Side-chain choices for an antibody against an EAL domain-containing protein

We start with an antibody Fv, modelled against an EAL domain-containing protein from Planctomycetota, with its heavy-chain CDR-H3 loop lying along a strand of the target. Every structure and effect here is a prediction, and none rests on a binding measurement.

The target sequence: MDTKVVLDELMELLEKNGVKIRKDSLGGGGSGLCKLKEGYFFFWDIDSNSYENALNCARAVKEIVDIETIYLRPEVREFIENH

The starting design: VH: QVQLQQSGPRLVRPSQTLSLTCAISGDSISTSLAWWSWIRQSPSRGLEWLGRTFPQMKGLNDYAVSVKSRITVNPDTSRNQFTLQLNSVTPEDTALYYCARTDLSYTSPFEHYFDYWGQGTLVTVSS VL: QSALTQPASVSGSPGQSITISCTGTSSDIDDDDYVNWYQQHPDKAPKVLLYEVSKRPSGVSSRFSGSKSGNTASLTISGLQAEDQADYHCSSLVRGIGTVFGGGTKLTVL

This is the structural model for those sequences.
């Protein structure tokens, strides 16, 4: 499983659903979904590995997107459902 | 139209706390989607990012490792400003200090530049 | 010593092109897009010239261009003018550190 590819697809899905992506150095473990007055933001922490960022991104997708109503590539759907 | 106006003392003794203020006009620290940073510049170290605050998310501050144990950056939403406190200063903290903004309202995830800067405050740490 | 290395000085004559380099020490696939360039005139705060390696904010002349090859980003100033005499700083997000600036390059217009 290429977690960088999965992460990219998950972030693209968040963007299609109105979430803004912000890439930053947050000291490790700083990635995640934030609800702000202007809407939702997903922070991508460059101090974390691709797997940790993908894990947090999958959690964000589960919060924002009804994945039962859309097509997802099987590898991506499995990643979301297993985390 | 955004302007950052700095104030604070220019001479600080070793072991004391350096405190600076950055007042904001043309933008609102309480509602703006932005990071607010402090950066310093010296001949020996060049430009050095120190830390930042994101006031829309309470408690979200980020500090450079080199100063993390001594620095605090605080928003003051009632006065539309933010402050730097750097404790236990030494002569190596002598520098020109800037405040600066990073706007997050743009759509690109890679827009991590400082678009507005204060005028700079030269702080000398000396006996 | 900065994680980003720039030459201390460069010079050129009016009308010429010059290039300022900025070389990192770490490689991270995400670092490729973080490089910014700032121009700083004497007694002034820095001003952003380029972000994301090669993108220009509104109001920045097309005489300023950027590129990256491997671990080195480059700022090129074409049609050099006297007002380009300034210090130039690169910056990037560096894994484990955060925002890092290069040591700066003093450009002299002869």
């Amino acid at each position: 499983m290429d977690t960088k590819v999965v992460l990219d697809e998950l972030m693209e899905l968040l963007e299609k659903n109105g979430v803004k992506i912000r890439k930053d150095s947050l000291g490790g473990g700083g990635s995640g979904l934030c609800k702000l007055k202007e809407g939702y933001f997903f922070f991508w922490d460059i101090d974390s590995n691709s797997y940790e960022n993908a894990l947090n991104c999958a959690r964000a997708v589960k919060e924002i997107v009804d994945i039962e109503t859309i097509y997802l590539r099987p590898e991506v759907r499995e990643f979301i459902e297993n985390h | 139209q955004v302007q950052l106006q700095q104030s604070g003392p220019r001479l600080v003794r070793p072991s004391q706390t350096l405190s600076l203020t950055c007042a904001i006009s043309g933008d609102s620290i309480s509602t703006s989607l932005a990071w607010w940073s402090w950066i310093r510049q010296s001949p020996s170290r060049g430009l050095e990012w120190l830390g930042r605050t994101f006031p829309q998310m309470k408690g979200l501050n980020d500090y450079a490792v080199s100063v993390k144990s001594r620095i605090t950056v605080n928003p003051d939403t009632s006065r539309n400003q933010f402050t730097l406190q750097l404790n236990s200063v030494t002569p190596e903290d002598t520098a020109l200090y800037y405040c600066a903004r990073t706007d997050l309202s743009y759509t690109s995830p890679f827009e991590h530049y400082f678009d507005y800067w204060g005028q700079g405050t030269l702080v000398t740490v000396s006996s | 010593q900065s994680a980003l290395t720039q030459p201390a000085s460069v010079s050129g004559s009016p009308g010429q092109s010059i290039t300022i380099s900025c070389t990192g020490t770490s490689s991270d696939i995400d670092d490729d897009d973080y490089v910014n360039w700032y121009q700083q005139h004497p007694d002034k705060a820095p001003k952003v010239l380029l972000y994301e390696v090669s993108k220009r904010p509104s109001g920045v002349s097309s005489r300023f261009s950027g590129s990256k090859s491997g671990n080195t980003a480059s700022l090129t100033i074409s049609g050099l003018q006297a007002e380009d005499q300034a210090d130039y700083h690169c910056s990037s997000l560096v894994r484990g550190i955060g925002t890092v600036f290069g040591g700066g390059t003093k450009l002299t217009v002869l």

Numbering runs sequentially along each chain. Heavy-chain L104, Y106 and P109 use their backbones to hydrogen bond with target R22 and K23, and heavy-chain R52 forms a salt bridge with target D24. Nearby, heavy-chain L33, F54 and M57 rest against target F41, L36 and C34, respectively, while light-chain Y34, L93 and R95 gather around target I46. We compare each design with the best so far, which we call the reference.

The first design combines heavy-chain F54S and S105M. The phenylalanine lies against target L36, and the serine just grazes target R22. Predicted binding is about the same, so we keep the starting design. Heavy-chain S54 gives up the contact, while M105 reaches target K20 and E38. A loss and a gain may cancel, or neither may matter much.

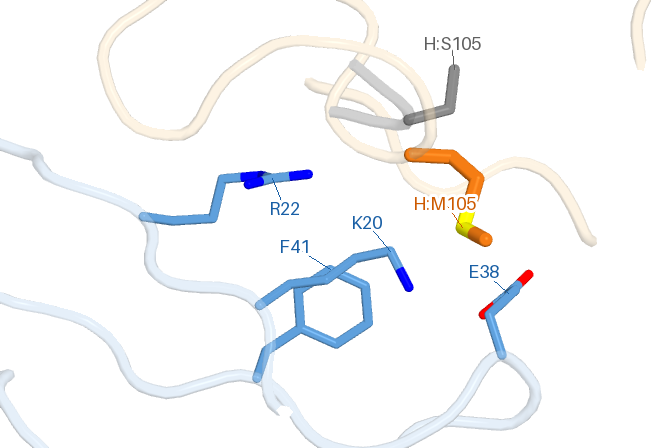
Heavy-chain S105M, with the old side chain in gray, the new one in orange, and target K20, R22, E38 and F41 in blue. Dashes in these pictures mark polar contacts in a single prediction; a bond that most other predictions lack is treated as absent in the text.

Next, light-chain Y34S replaces a tyrosine that touches target K23 and I46. Predicted affinity hardly moves, and the reference stands. The serine makes no lasting contact, which suggests that the ring contributes little here.

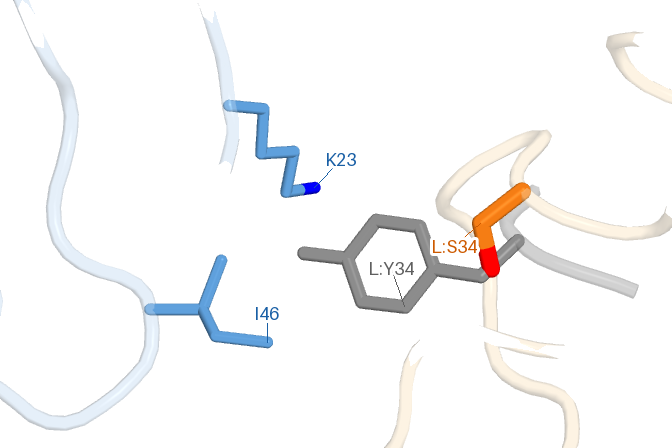
Light-chain Y34S beside target K23 and I46.

Light-chain I29D puts a charge at a position with no regular target contact. This design ranks level with the reference and is set aside. The aspartate also stays off the target, which probably explains the indifference.

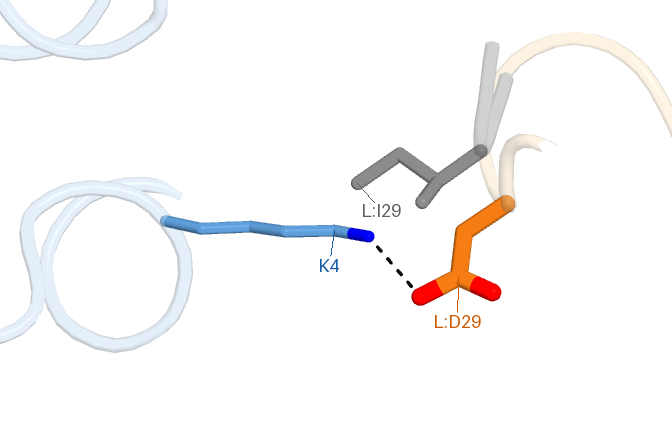
Light-chain I29D, shown with target K4.

Now we take heavy-chain L60R and P109R together. The leucine has no stable contact, while the proline rests on target I21 and shares a backbone hydrogen bond with target K23. Predicted binding is far stronger, and both mutations enter the reference. Heavy-chain R60 lies against target L26 and hydrogen bonds to its backbone. Heavy-chain R109 keeps the proline's contacts and reaches a target helix, touching M11 and forming a salt bridge with E15. Elsewhere, heavy-chain Q56 engages target L36 and K37, and light-chain Y34 loses its contacts. Arginine's length and charged tip plausibly suit both sites, but we cannot divide the credit.

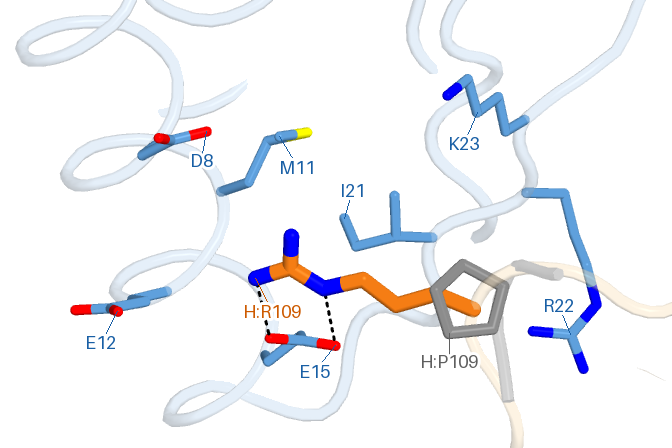
Heavy-chain P109R among target residues including M11, E15, I21 and K23.

On that background, light-chain I29Y exchanges an isoleucine, still without a target partner, for an aromatic ring. Predicted affinity is essentially unchanged, and we keep isoleucine. Tyrosine finds no partner either, so this position seems to tolerate both charge and bulk.

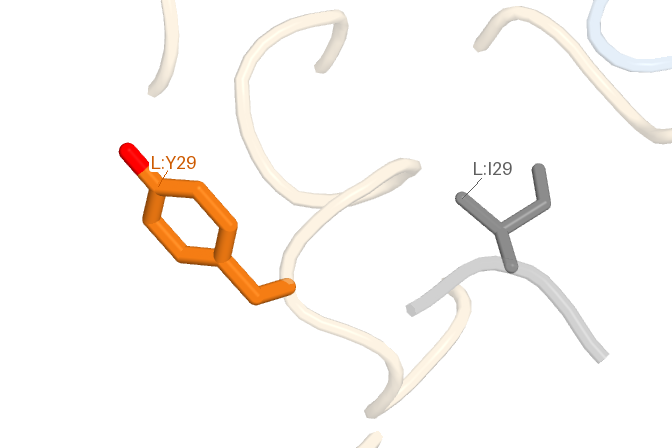
Light-chain I29Y, with the old binder overlaid on the new pose and no target residue close enough to draw.

Next door, light-chain D30L replaces an aspartate that only brushes target K4. The ranking stays about the same, and the mutation is left behind. Leucine makes no consistent contact, so the aspartate's attraction to that lysine is probably unimportant.

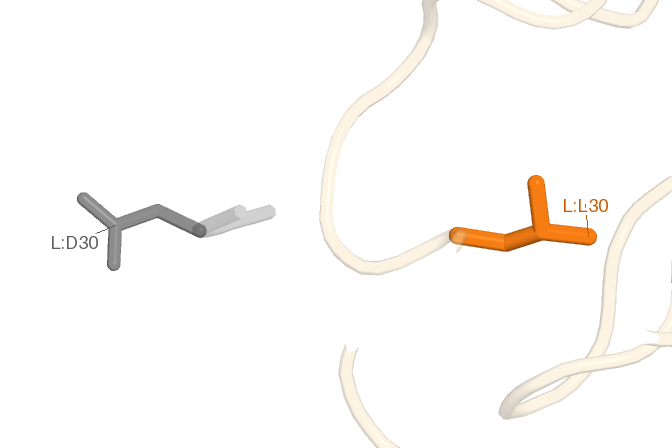
Light-chain D30L, with the old binder placed on the new pose and the target out of drawing range.

Light-chain D32I changes a residue that leans on target W44 and hydrogen bonds through its backbone to target K23. Predicted binding holds steady, and the reference is unchanged. Isoleucine keeps neither interaction, so both appear dispensable in this setting.

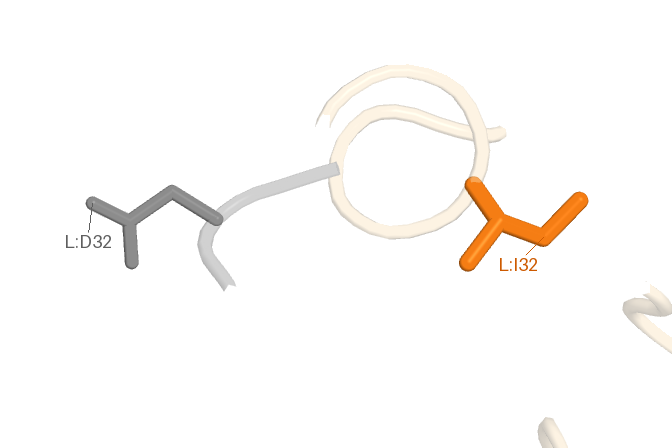
Light-chain D32I, with the old binder superimposed on the new pose and no target residue near enough to show.

We turn to light-chain L93Y, where the leucine nestles against target D24, S25 and I46. Predicted affinity falls sharply, so leucine stays. The tyrosine instead touches target G27 and hydrogen bonds to its backbone, and the antibody shifts. Heavy-chain W35 loses its hydrogen bond to target D24, and heavy-chain L33 leaves target E38 and F41. The ring is probably too large for this space, with consequences that reach the other chain.

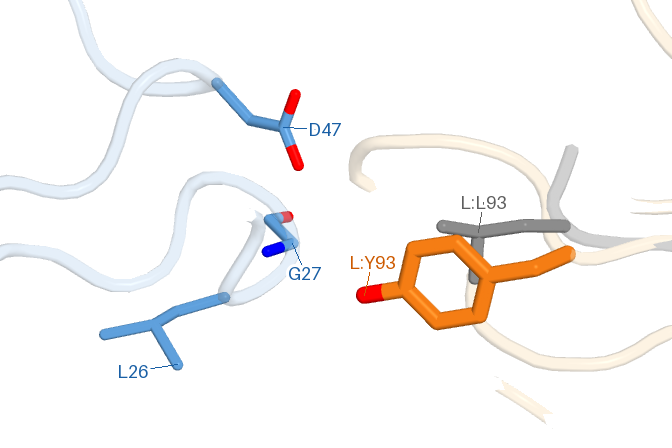
Light-chain L93Y with target L26, G27 and D47, the old binder overlaid on the new pose.

Light-chain L93R replaces that same leucine, beside target D24, S25 and I46, with a flexible, positively charged side chain. The design ranks lower and is dropped. The arginine does form a salt bridge with target D24 and a hydrogen bond to the backbone of target S25. However, heavy-chain W35 and R52 lose their hydrogen bonds to those same residues. It seems to compete for partners that the heavy chain already serves.

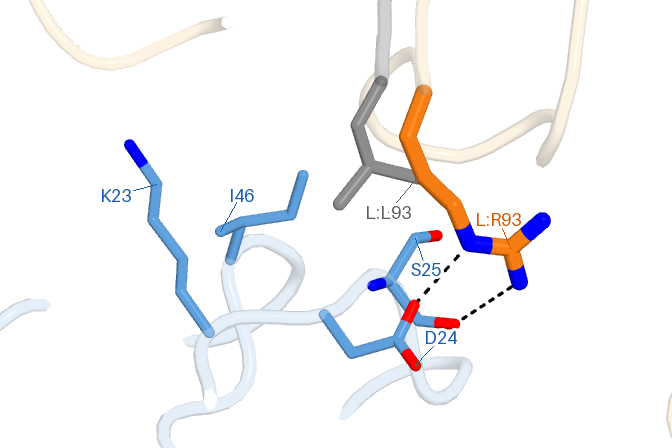
Light-chain L93R beside target K23, D24, S25 and I46.

With light-chain Y34I, we revisit a tyrosine that has no persistent contact in the current reference. Predicted affinity increases, and this becomes the reference. Isoleucine settles against target K23, although backbone hydrogen bonds from heavy-chain S108 and light-chain D32 are lost. A compact hydrophobic group may fit the lysine's carbon chain better than a ring does. Serine, neutral on the earlier background, would offer little such surface.

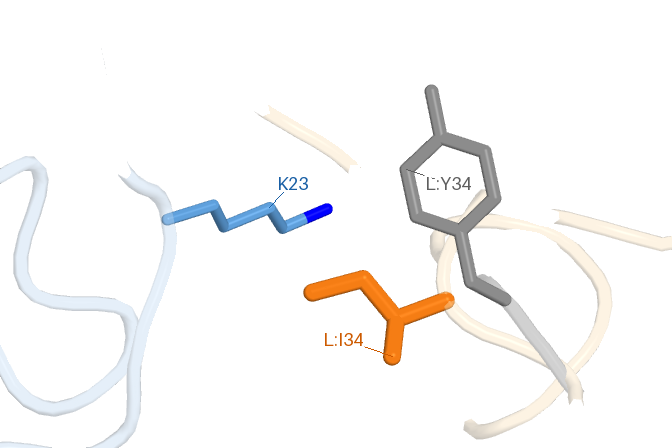
Light-chain Y34I next to target K23.

Light-chain G98Y adds a ring where glycine makes only glancing contact with target S25. Predicted binding is much weaker, and we retain glycine. No reliable bound arrangement emerges, so contacts cannot tell us why. There may be no room for a side chain, or the loop may need glycine's backbone freedom.

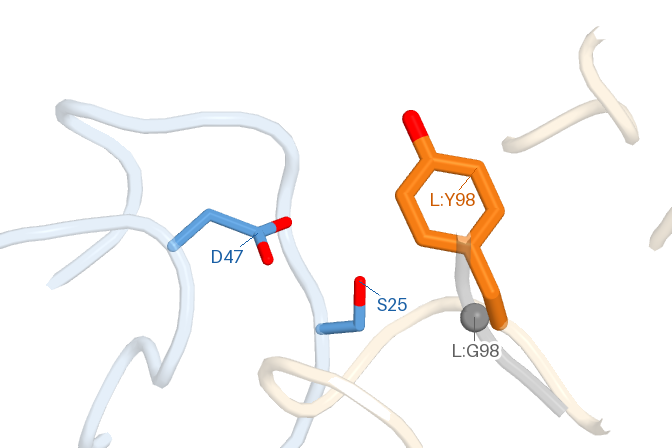
Light-chain G98Y near target S25 and D47, with the variant overlaid on the earlier design's pose.

Heavy-chain R109E reverses the charge of the residue that pairs with target E15, touches M11 and I21, and bonds to the K23 backbone. The design ranks far lower, and arginine remains. The antibody can no longer be placed with confidence. Repulsion from target E15 is a likely cause, since the uncharged proline we began with still supports an interface.

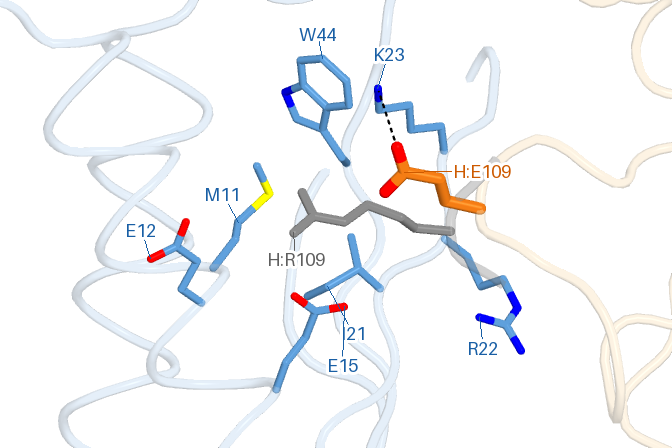
Heavy-chain R109E with target residues including M11, E12, E15, I21 and K23.

Heavy-chain L33I moves a branch point in a side chain that sits against target L36, E38 and F41. Predicted affinity rises, and we carry the mutation forward. Isoleucine touches the same residues, but heavy-chain T31 now meets target K37, and heavy-chain S105 hydrogen bonds to target K20 and E38. The altered shape may help the neighbouring loops seat more closely.

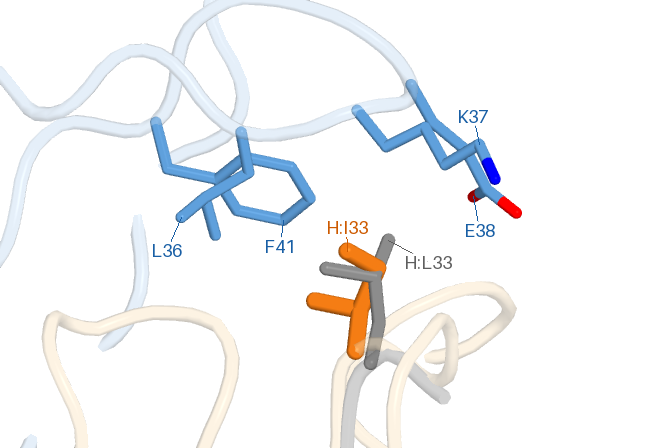
Heavy-chain L33I against target L36, K37, E38 and F41.

Consider heavy-chain R52H with R109D. The first arginine pairs with target D24 and bonds to the S25 backbone; the second pairs with target E15 and contacts I21 and K23. Predicted affinity decreases steeply, and neither mutation is kept. The antibody adopts a different pose, in which neither new residue holds onto the target. Losing positive charge opposite these acidic residues is a plausible reason, though we cannot separate out the histidine's effect.

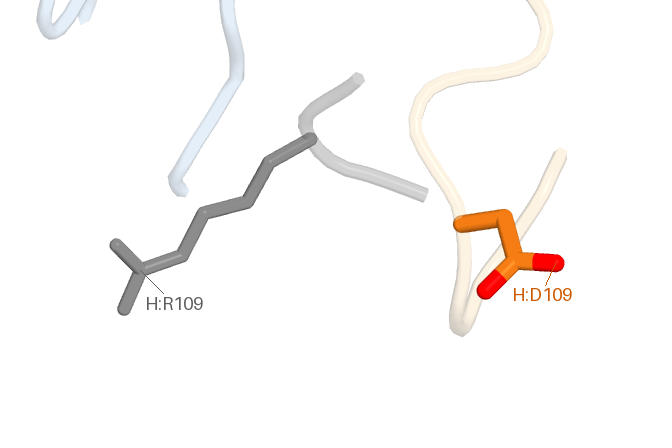
Heavy-chain R109D, with the old binder overlaid on the new pose and no target residue within drawing range.

Another pairing is heavy-chain T107D with light-chain V35L. The threonine hydrogen bonds to target R22 through backbone and side chain, while the valine has no regular target contact. Predicted binding is comparable, so the reference holds. The aspartate forms a salt bridge with target K20, heavy-chain Y106 picks up a backbone bond to target R22, and the leucine stays uninvolved. With heavy-chain S105 also losing its bond to target E38, this looks like an even trade.

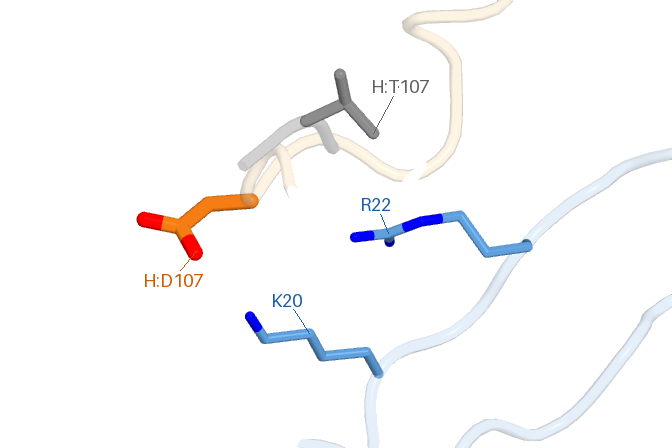
Heavy-chain T107D with target K20 and R22, the old binder superimposed on the new pose.

Light-chain L93N and R95N replace a leucine resting on target D24 and an arginine that lies along target I46 and bonds to its backbone. This design ranks much lower and is not retained. Its placement is too uncertain for us to read contacts. Short, polar asparagines may fail to supply the packing, but either mutation or both could be responsible.

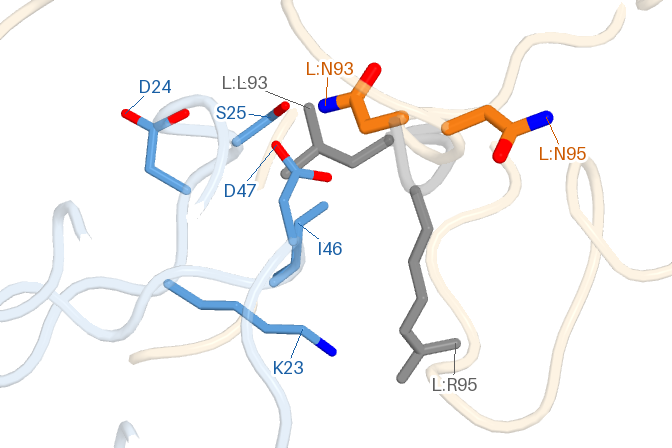
Light-chain L93N and R95N with target K23, D24, S25, I46 and D47.

The best design overall therefore carries heavy-chain L33I, L60R and P109R with light-chain Y34I. Its interface is modelled with confidence, and its predicted binding is far stronger than that of the starting design.

Its sequence: VH: QVQLQQSGPRLVRPSQTLSLTCAISGDSISTSIAWWSWIRQSPSRGLEWLGRTFPQMKGRNDYAVSVKSRITVNPDTSRNQFTLQLNSVTPEDTALYYCARTDLSYTSRFEHYFDYWGQGTLVTVSS VL: QSALTQPASVSGSPGQSITISCTGTSSDIDDDDIVNWYQQHPDKAPKVLLYEVSKRPSGVSSRFSGSKSGNTASLTISGLQAEDQADYHCSSLVRGIGTVFGGGTKLTVL

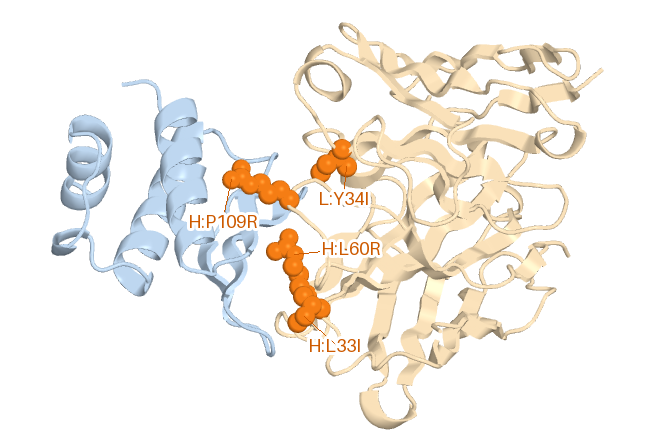
The whole final complex, with the target in pale blue, the binder in pale orange, and side chains that differ from the start as orange spheres.

So what does this target want? The predictions favor a CDR-H3 backbone that hydrogen bonds along the target strand from K20 to K23, supported by arginines: heavy-chain R109 at target E15, heavy-chain R52 at target D24, and heavy-chain R60 at the target L26 backbone. Of these, only position 109 is tested alone. They also favor branched hydrophobic side chains, with heavy-chain I33 against target L36, E38 and F41, light-chain I34 against target K23, and light-chain L93 against target D24. Light-chain R95 covers target I46 in the preferred arrangement.

Light-chain positions 29, 30 and 32 appear tolerant of the changes tried. The predictions argue against an acidic residue at heavy-chain 109, a large ring at light-chain 93 or 98, and asparagines at light-chain 93 and 95 together. They also disfavor arginine at light-chain 93, where a new salt bridge comes with the loss of hydrogen bonds already in place.